# Reading an antibody interface against a DUF1858 protein

The target is a DUF1858 domain-containing protein from Bacilli, or possibly one domain of it. The site on it combines helical surface, neighbouring loops, a little strand and the N-terminus.

Target sequence: MDNVIDFTVPVFKVLEKFPEIKPLLVKAGFKPLTDPKMLNSVGRLVSLNQGAKKINVKPNDLAKQLEWNGYEVKGVTEA

Starting antibody Fv: VH: QVQLVQSGAEVKKPGASVKVSCKAFGYTFTNYDIHWVRQAPGQGLEWVGWIFPSSGKTNYAQKFQGRVTMTRDTSISTAYMELSRLRSDDTAVYYCARATPRLNIIEIWGQGTMVTVSS VL: DIQMTQSPSSVSASVGDRVTIACRASESIAAFLNWYQQRPGKAPQLLIYAASNLQSGVPSRFSGSGSGTDFTLTINSLQPEDFATYYCQQNNQPPYTFGGGTKLEIK

Predicted structure:
């Protein structure tokens, strides 16, 4: 199914497959994603799990938001 | 061709329950959320909730929590909405609708089922 | 719950006119705003999703704009078949609330 978001892969890969979720991530606090240079550098190194923790957002809360928008999630770390 | 076909009109007395069916055609039923939206005569659209047919997971508007139950039978590609303890202001057309797997956008609507609650 | 306020509640216009319909959210919904057309006696139909994307098969005279809290549906060169009620809907988070509707009447 082409709507499964893996929280363990780099954010760059997630947004390459699902570019439409970028506004959701920015609203949640991933503001550096608006800068293509940051996405192509830091976004290749940091997963959604890691990024959420850096901005003090529980990965499960981000996962719930994505599920509200029709996505399934996997690899979410417990808070 | 993608299509949602709903069960026929219902007339109920206050206090009764109604169960509306929504049969899906032309797509993989378990891949798409099914939303339920109602419209009282001459009024606007009101979201009731959704069900994900694969898991059976549901989300209901708070207004209907405790009175609405959404289920499905994946073997016949059919979603159901049951509303209990009916009252006259539940009189409405009830629509089922399919939403996109990405962004959960309601895109395909059934024809609607009129439910009339009168004494 | 996110409240969606539409204006005007009704509008009367002539064939060929340009019509705009506004929708305001009680809090930011980014671009997660959809527009539906409902002709009398019919189920609603999706016109525009994610604020500005035209659904397949919808005439190009329809367009949408906005982000955050303020959104607009525009119909250029109004046609007789555009007589309908138009609803906005947010899908940022449940419950997926609709605006109150705008009834478009053709003179």
């Amino acid at each position: 199914m082409d709507n499964v978001i893996d929280f363990t892969v780099p954010v760059f890969k997630v947004l390459e497959k699902f570019p439409e979720i970028k506004p959701l991530l920015v609203k949640a606090g991933f503001k550096p994603l608006t800068d293509p240079k940051m996405l192509n550098s830091v976004g290749r190194l940091v997963s959604l799990n890691q990024g959420a923790k850096k901005i003090n957002v529980k990965p499960n809360d981000l996962a719930k938001q994505l599920e509200w928008n029709g996505y399934e999630v996997k690899g979410v770390t417990e808070a | 061709q993608v299509q949602l076909v709903q069960s026929g009109a219902e007339v109920k007395k206050p206090g009764a329950s109604v169960k509306v069916s929504c049969k899906a055609f032309g797509y993989t039923f378990t891949n798409y959320d099914i939303h339920w939206v109602r419209q009282a005569p001459g009024q606007g659209l009101e979201w009731v909730g959704w069900i994900f047919p694969s898991s059976g997971k549901t989300n209901y508007a708070q207004k209907f929590q405790g009175r609405v139950t959404m289920t499905r039978d994946t073997s016949i590609s059919t979603a159901y909405m049951e509303l209990s303890r009916l009252r006259s202001d539940d009189t409405a057309v009830y629509y089922c609708a399919r939403a996109t797997p990405r962004l959960n956008i309601i895109e395909i609507w059934g024809q609607g089922t009129m439910v009339t609650v009168s004494s | 719950d996110i409240q969606m306020t539409q204006s005007p509640s009704s509008v009367s216009a002539s064939v060929g006119d340009r019509v705009t319909i506004a929708c305001r959210a009680s809090e930011s919904i980014a671009a997660f705003l959809n527009w539906y057309q409902q002709r009398p006696g019919k189920a609603p139909q999706l016109l525009i999703y994610a604020a500005s994307n035209l659904q397949s098969g919808v005439p190009s005279r329809f367009s949408g704009s906005g982000s955050g809290t303020d959104f607009t549906l525009t119909i250029n060169s109004l046609q007789p078949e555009d007589f309908a009620t138009y609803y906005c809907q947010q899908n940022n988070q449940p419950p997926y609330t609709f605006g109150g509707g705008t009834k478009l009447e053709i003179k």

Numbering is sequential along each chain. Antibody residues carry the prefix VH or VL, and the rest belong to the target, whose site centres on M1 to N3, parts of K17 to K27, and E67 to E72. All structures, and all verdicts on whether binding rises, falls or holds, are computed rather than measured.

Each variant is made from the current lead, the best design so far, and compared with it.

## 1. VH F52->D

VH F52, in CDR-H2, rests against target E72. Does VH F52->D weaken the interaction?

Yes, it is predicted to weaken it severely, and the mutation is dropped. No reliable bound structure emerges, so new contacts cannot be read. Plausibly, the aspartate's negative charge is repelled by E72.

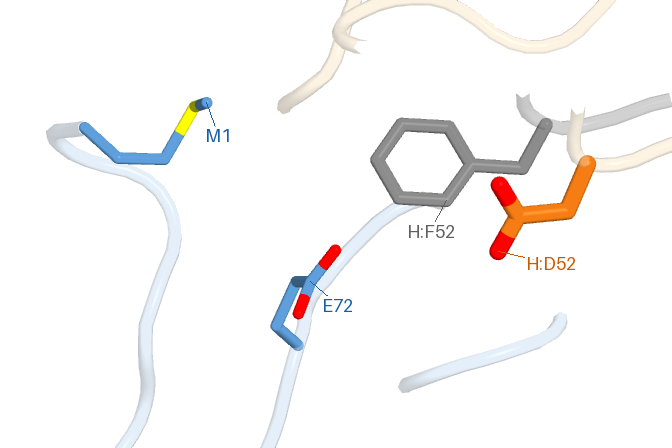
VH F52->D near target M1 and E72, with the old side chain gray, the new one orange and target residues blue. Dashes in these pictures mark polar contacts in a single prediction; only those that persist from model to model count as bonds in the text.

## 2. VH P101->L

VH P101, in CDR-H3, lies against target N3 and hydrogen-bonds to it through its backbone. Is VH P101->L bad news for binding?

Yes, predicted binding suffers badly, so proline stays. The complex cannot be modelled with confidence. Proline restricts the backbone, and leucine may either loosen the loop or crowd the site.

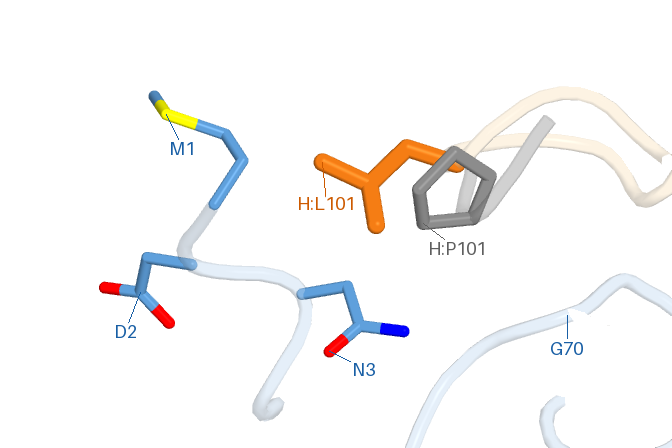
VH P101->L with target M1, D2, N3 and G70.

## 3. VH S54->K

VH S54, in CDR-H2, makes no lasting contact with the target. Is the VH S54->K variant worse at binding than the current lead?

No, it is predicted to be better, and it becomes the current lead. The lysine forms a salt bridge with E72, probably helped by its reach and positive charge. Elsewhere, the VH L103 backbone gains a hydrogen bond to Y71, while the VL N92 backbone loses one to Q65.

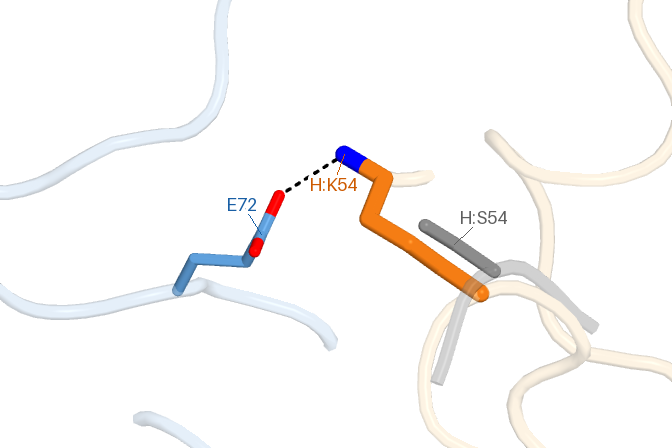
VH S54->K with target E72.

## 4. VH F52->R

VH F52 still leans on target E72. Does VH F52->R weaken the interaction?

No, the modelled interaction tightens, and the mutation is carried forward. Arginine hydrogen-bonds to the E67 backbone and lies against G70. The gain comes despite the loss of salt bridges from VH K54 to E72 and from VH R102 to D2. Taken with the aspartate result, this suggests that the acidic surroundings prefer a long, positive hydrogen-bond donor.

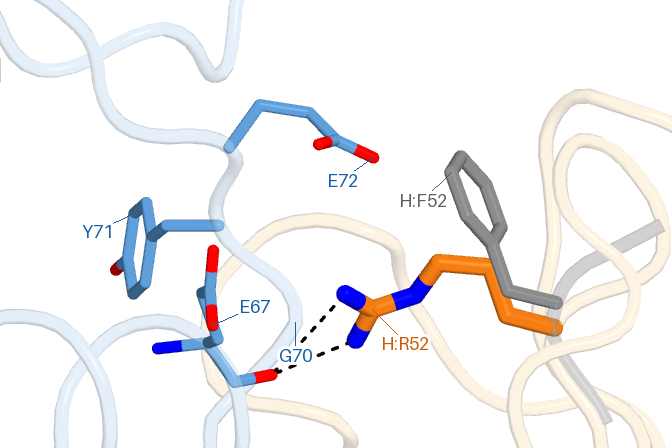
VH F52->R with target E67, G70, Y71 and E72.

## 5. VL S28->P

VL S28, in CDR-L1, hydrogen-bonds through its backbone to target K27. Is VL S28->P bad news for binding?

No, the prediction is neutral, and the current lead stands. Proline only grazes K27, so the lost hydrogen bond seems to be worth little.

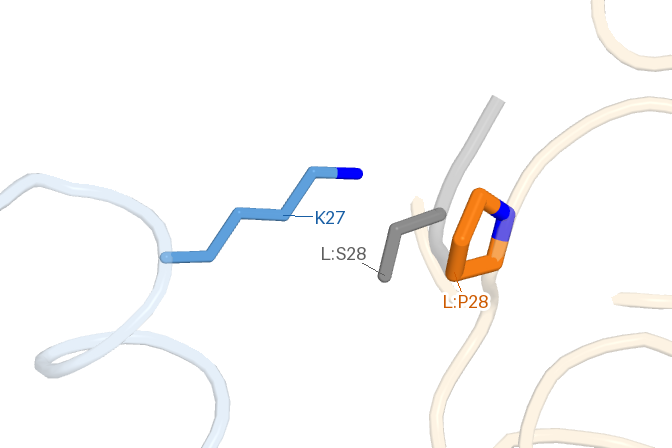
VL S28->P with target K27.

## 6. VL S28->Y

The same serine, with its backbone bond to K27, now gives way to an aromatic residue. Does the VL S28->Y variant bind worse than the current lead?

No, it is computed to be about equivalent, and serine is retained. Tyrosine also makes only glancing contact with K27. When such different side chains fare alike, the position probably lies at the tolerant rim of the interface.

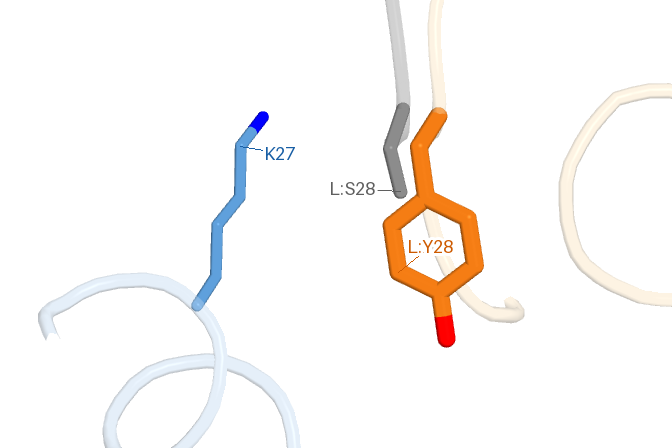
VL S28->Y with target K27.

## 7. VH L103->S

VH L103, in CDR-H3, nestles against target E20 and Y71 and shares a backbone-to-backbone hydrogen bond with N69. Does VH L103->S weaken the interaction?

Yes, the predicted loss is large, and leucine stays. Serine keeps the N69 bond and hydrogen-bonds to Y71 through both backbone and side chain, but the packing disappears. Polar contacts apparently cannot replace leucine's nonpolar bulk.

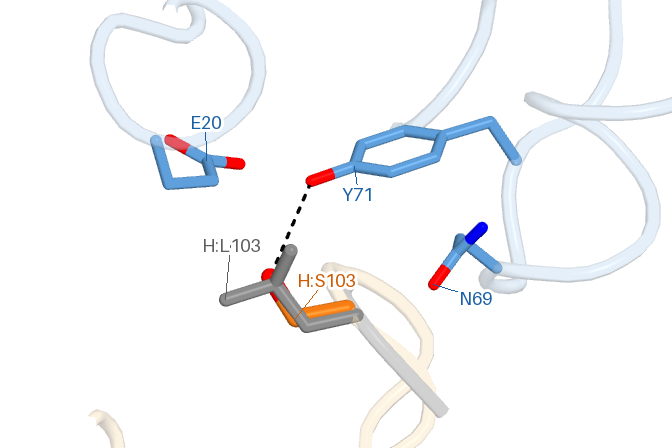
VH L103->S with target E20, N69 and Y71.

## 8. VH L103->G

VH L103->G removes the side chain that lies against E20 and Y71. Is that bad news for binding?

Yes, modelled binding suffers greatly, and the variant is set aside. Glycine retains only the backbone bond to N69. VH K54 regains its salt bridge with E72, while VL F32 loses its packing against P23. An unfilled space and a floppier loop are the likely costs.

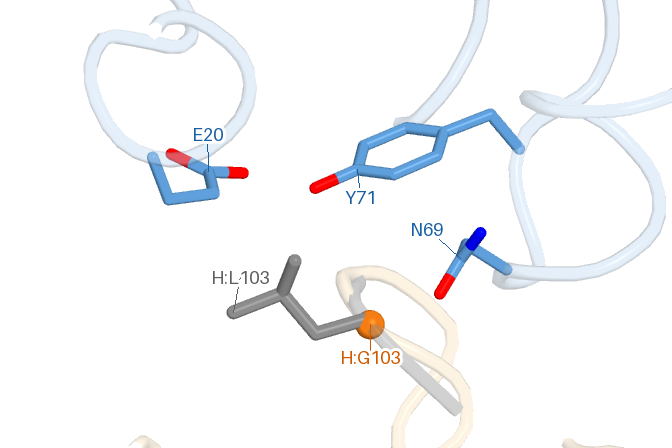
VH L103->G with target E20, N69 and Y71.

## 9. VH L103->N

VH L103->N puts a polar side chain of similar size where leucine meets E20 and Y71. Is this variant a worse binder than the current lead?

Yes, it is predicted to be far worse, so leucine remains. Asparagine touches E20, keeps the N69 backbone bond and hydrogen-bonds to Y71 instead of packing against it. Together, the three replacements suggest that this position needs hydrophobic character as well as size.

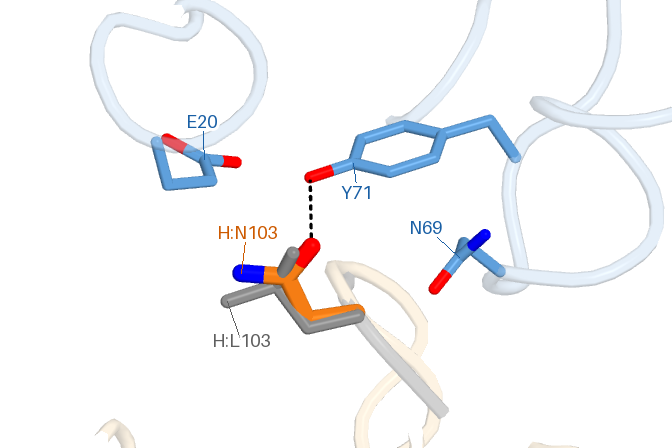
VH L103->N with target E20, N69 and Y71.

## 10. VL N92->F

VL N92, in CDR-L3, only brushes target L24, K27 and N69. Does VL N92->F weaken the interaction?

No, the interaction is predicted to tighten, and this variant becomes the current lead. Phenylalanine settles against P23, L24 and K27, and its backbone hydrogen-bonds to N69. Proline, leucine and the hydrocarbon stem of lysine offer a nonpolar helical patch, which the ring probably covers better than a small amide can.

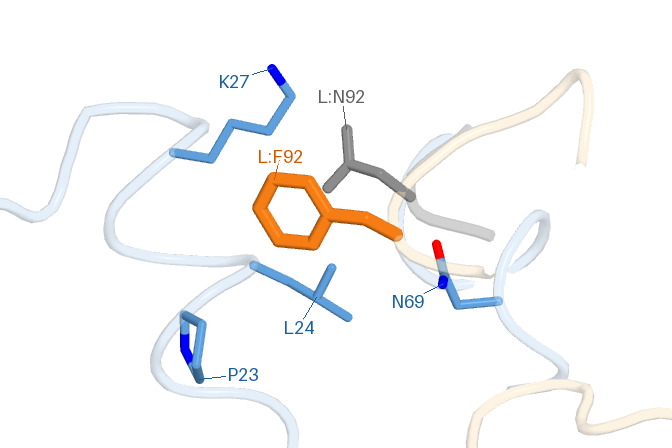
VL N92->F with target P23, L24, K27 and N69.

## 11. VH D33->N

VH D33, in CDR-H1, scarcely reaches target G70. Is removing its charge with VH D33->N bad news for binding?

No, computed binding is about the same, and the mutation is not kept. Asparagine is just as marginal at G70. VH R52 trades packing against G70 for a hydrogen bond to its backbone, and VH K54 gains packing and a salt bridge with E72. These extra contacts bring no evident benefit.

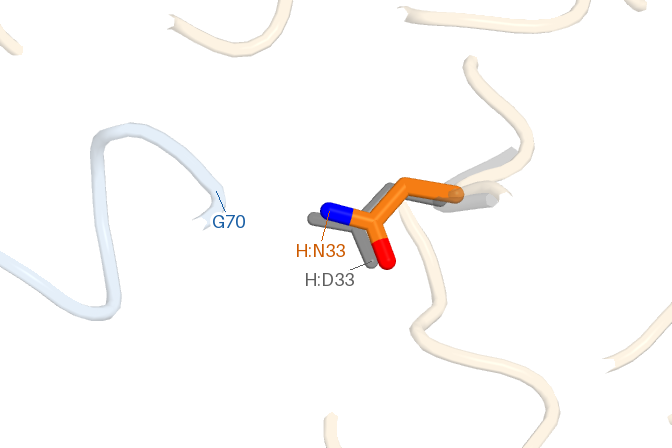
VH D33->N with target G70.

## 12. VL A31->T

VL A31, in CDR-L1, has no consistent partner on the target. Is the VL A31->T variant worse at binding than the current lead?

No, the two are predicted to be roughly equivalent, and alanine stays. Threonine finds no steady partner either, which probably explains the indifference.

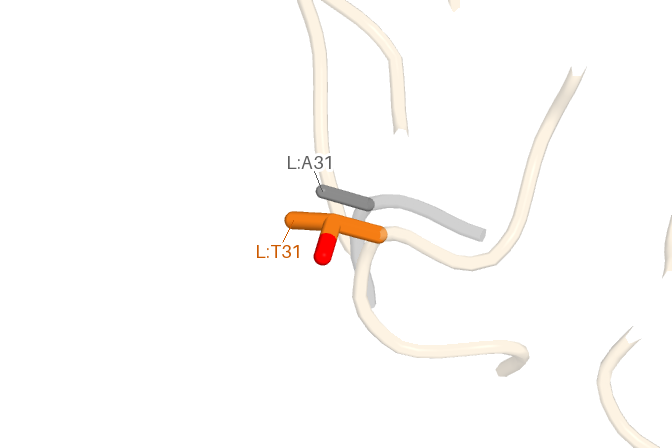
VL A31->T, with no target residue close enough to be drawn.

## 13. VH R102->H

VH R102, in CDR-H3, lies against target N3, F18 and Y71, hydrogen-bonds to the K17 backbone and forms a salt bridge with E20. Does VH R102->H weaken the interaction?

Yes, it weakens the modelled interaction, so arginine is kept. Histidine still meets F18 and Y71, and it hydrogen-bonds to E20 and the D2 backbone. However, the salt bridge, the K17 bond and the N3 packing are gone, as is the backbone bond from VH P101 to N3. Histidine is probably too short, and too rarely charged, to stand in for arginine.

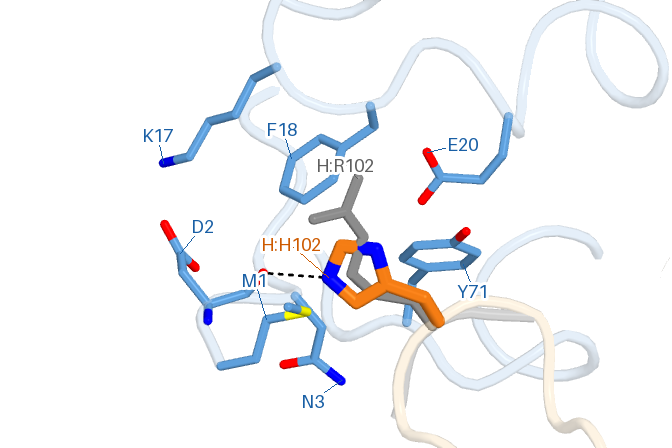
VH R102->H with target D2, N3, K17, F18, E20 and Y71.

## 14. VH N31->L

In the current lead, VH N31 of CDR-H1 only skims target M1. Is VH N31->L bad news for binding?

No, predicted binding hardly changes, and the current lead stands. Leucine touches M1 just as lightly. Chain ends are often mobile, so this one may offer little firm surface.

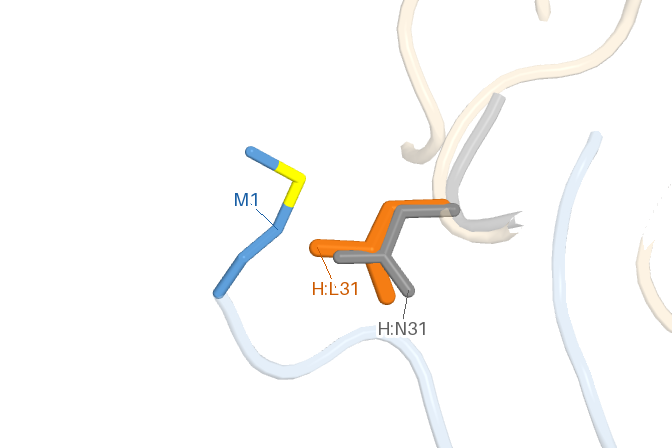
VH N31->L with target M1.

## 15. VH N104->I

VH N104, in CDR-H3, hydrogen-bonds to the backbone of target W68, pairs backbone to backbone with N69, and sits against N69 and G70. Is the VH N104->I variant worse at binding than the current lead?

Yes, it is predicted to be worse, and asparagine stays. Isoleucine keeps the packing but loses the hydrogen bonds. VH W50 also loses contact with W68, and VH R52 with E67 and G70. New contacts from VL F32 to N69 and from VL F92 to Q65 apparently fail to compensate. The amide likely helps align this stretch of target backbone with the antibody.

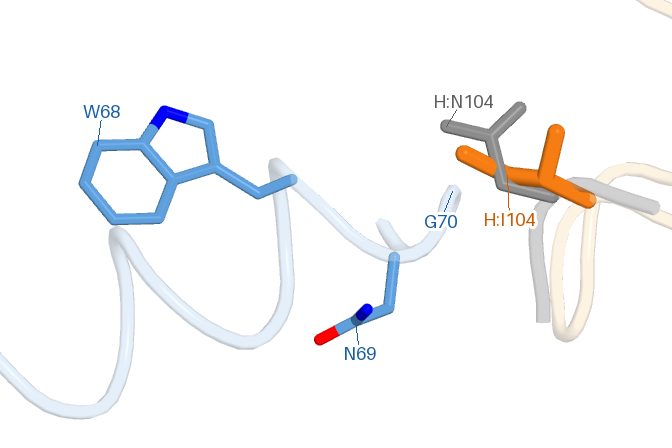
VH N104->I with target W68, N69 and G70.

## The best design

The best design carries VH S54->K, VH F52->R and VL N92->F. It is predicted to bind far better than the start, and its interface is modelled with confidence.

Final sequence: VH: QVQLVQSGAEVKKPGASVKVSCKAFGYTFTNYDIHWVRQAPGQGLEWVGWIRPKSGKTNYAQKFQGRVTMTRDTSISTAYMELSRLRSDDTAVYYCARATPRLNIIEIWGQGTMVTVSS VL: DIQMTQSPSSVSASVGDRVTIACRASESIAAFLNWYQQRPGKAPQLLIYAASNLQSGVPSRFSGSGSGTDFTLTINSLQPEDFATYYCQQNFQPPYTFGGGTKLEIK

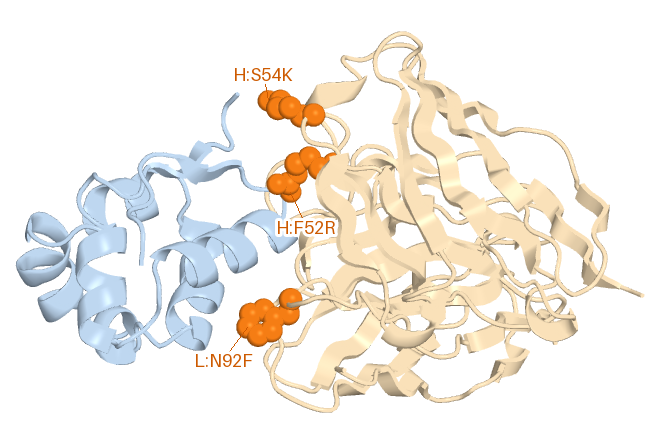
The whole final complex, with the target pale blue, the antibody pale orange and side chains that differ from the start as orange spheres.

## What this target wants

The predictions favor an interface built around CDR-H3. That means proline at VH 101 beside N3, a long positive arginine at VH 102 reaching E20 and the K17 backbone, a hydrophobic leucine at VH 103, and a hydrogen-bonding asparagine at VH 104 along W68 and N69.

Around this core, they favor an aromatic ring at VL 92 against P23, L24 and K27, and positive residues at VH 52 and VH 54 near E67 and E72. The role of VH K54 is less certain, since its salt bridge is absent from the final model.

They disfavor aspartate at VH 52, leucine at VH 101, histidine at VH 102, small or polar residues at VH 103 and isoleucine at VH 104. The mutations tried at VL 28, VL 31, VH 31 and VH 33 make little predicted difference.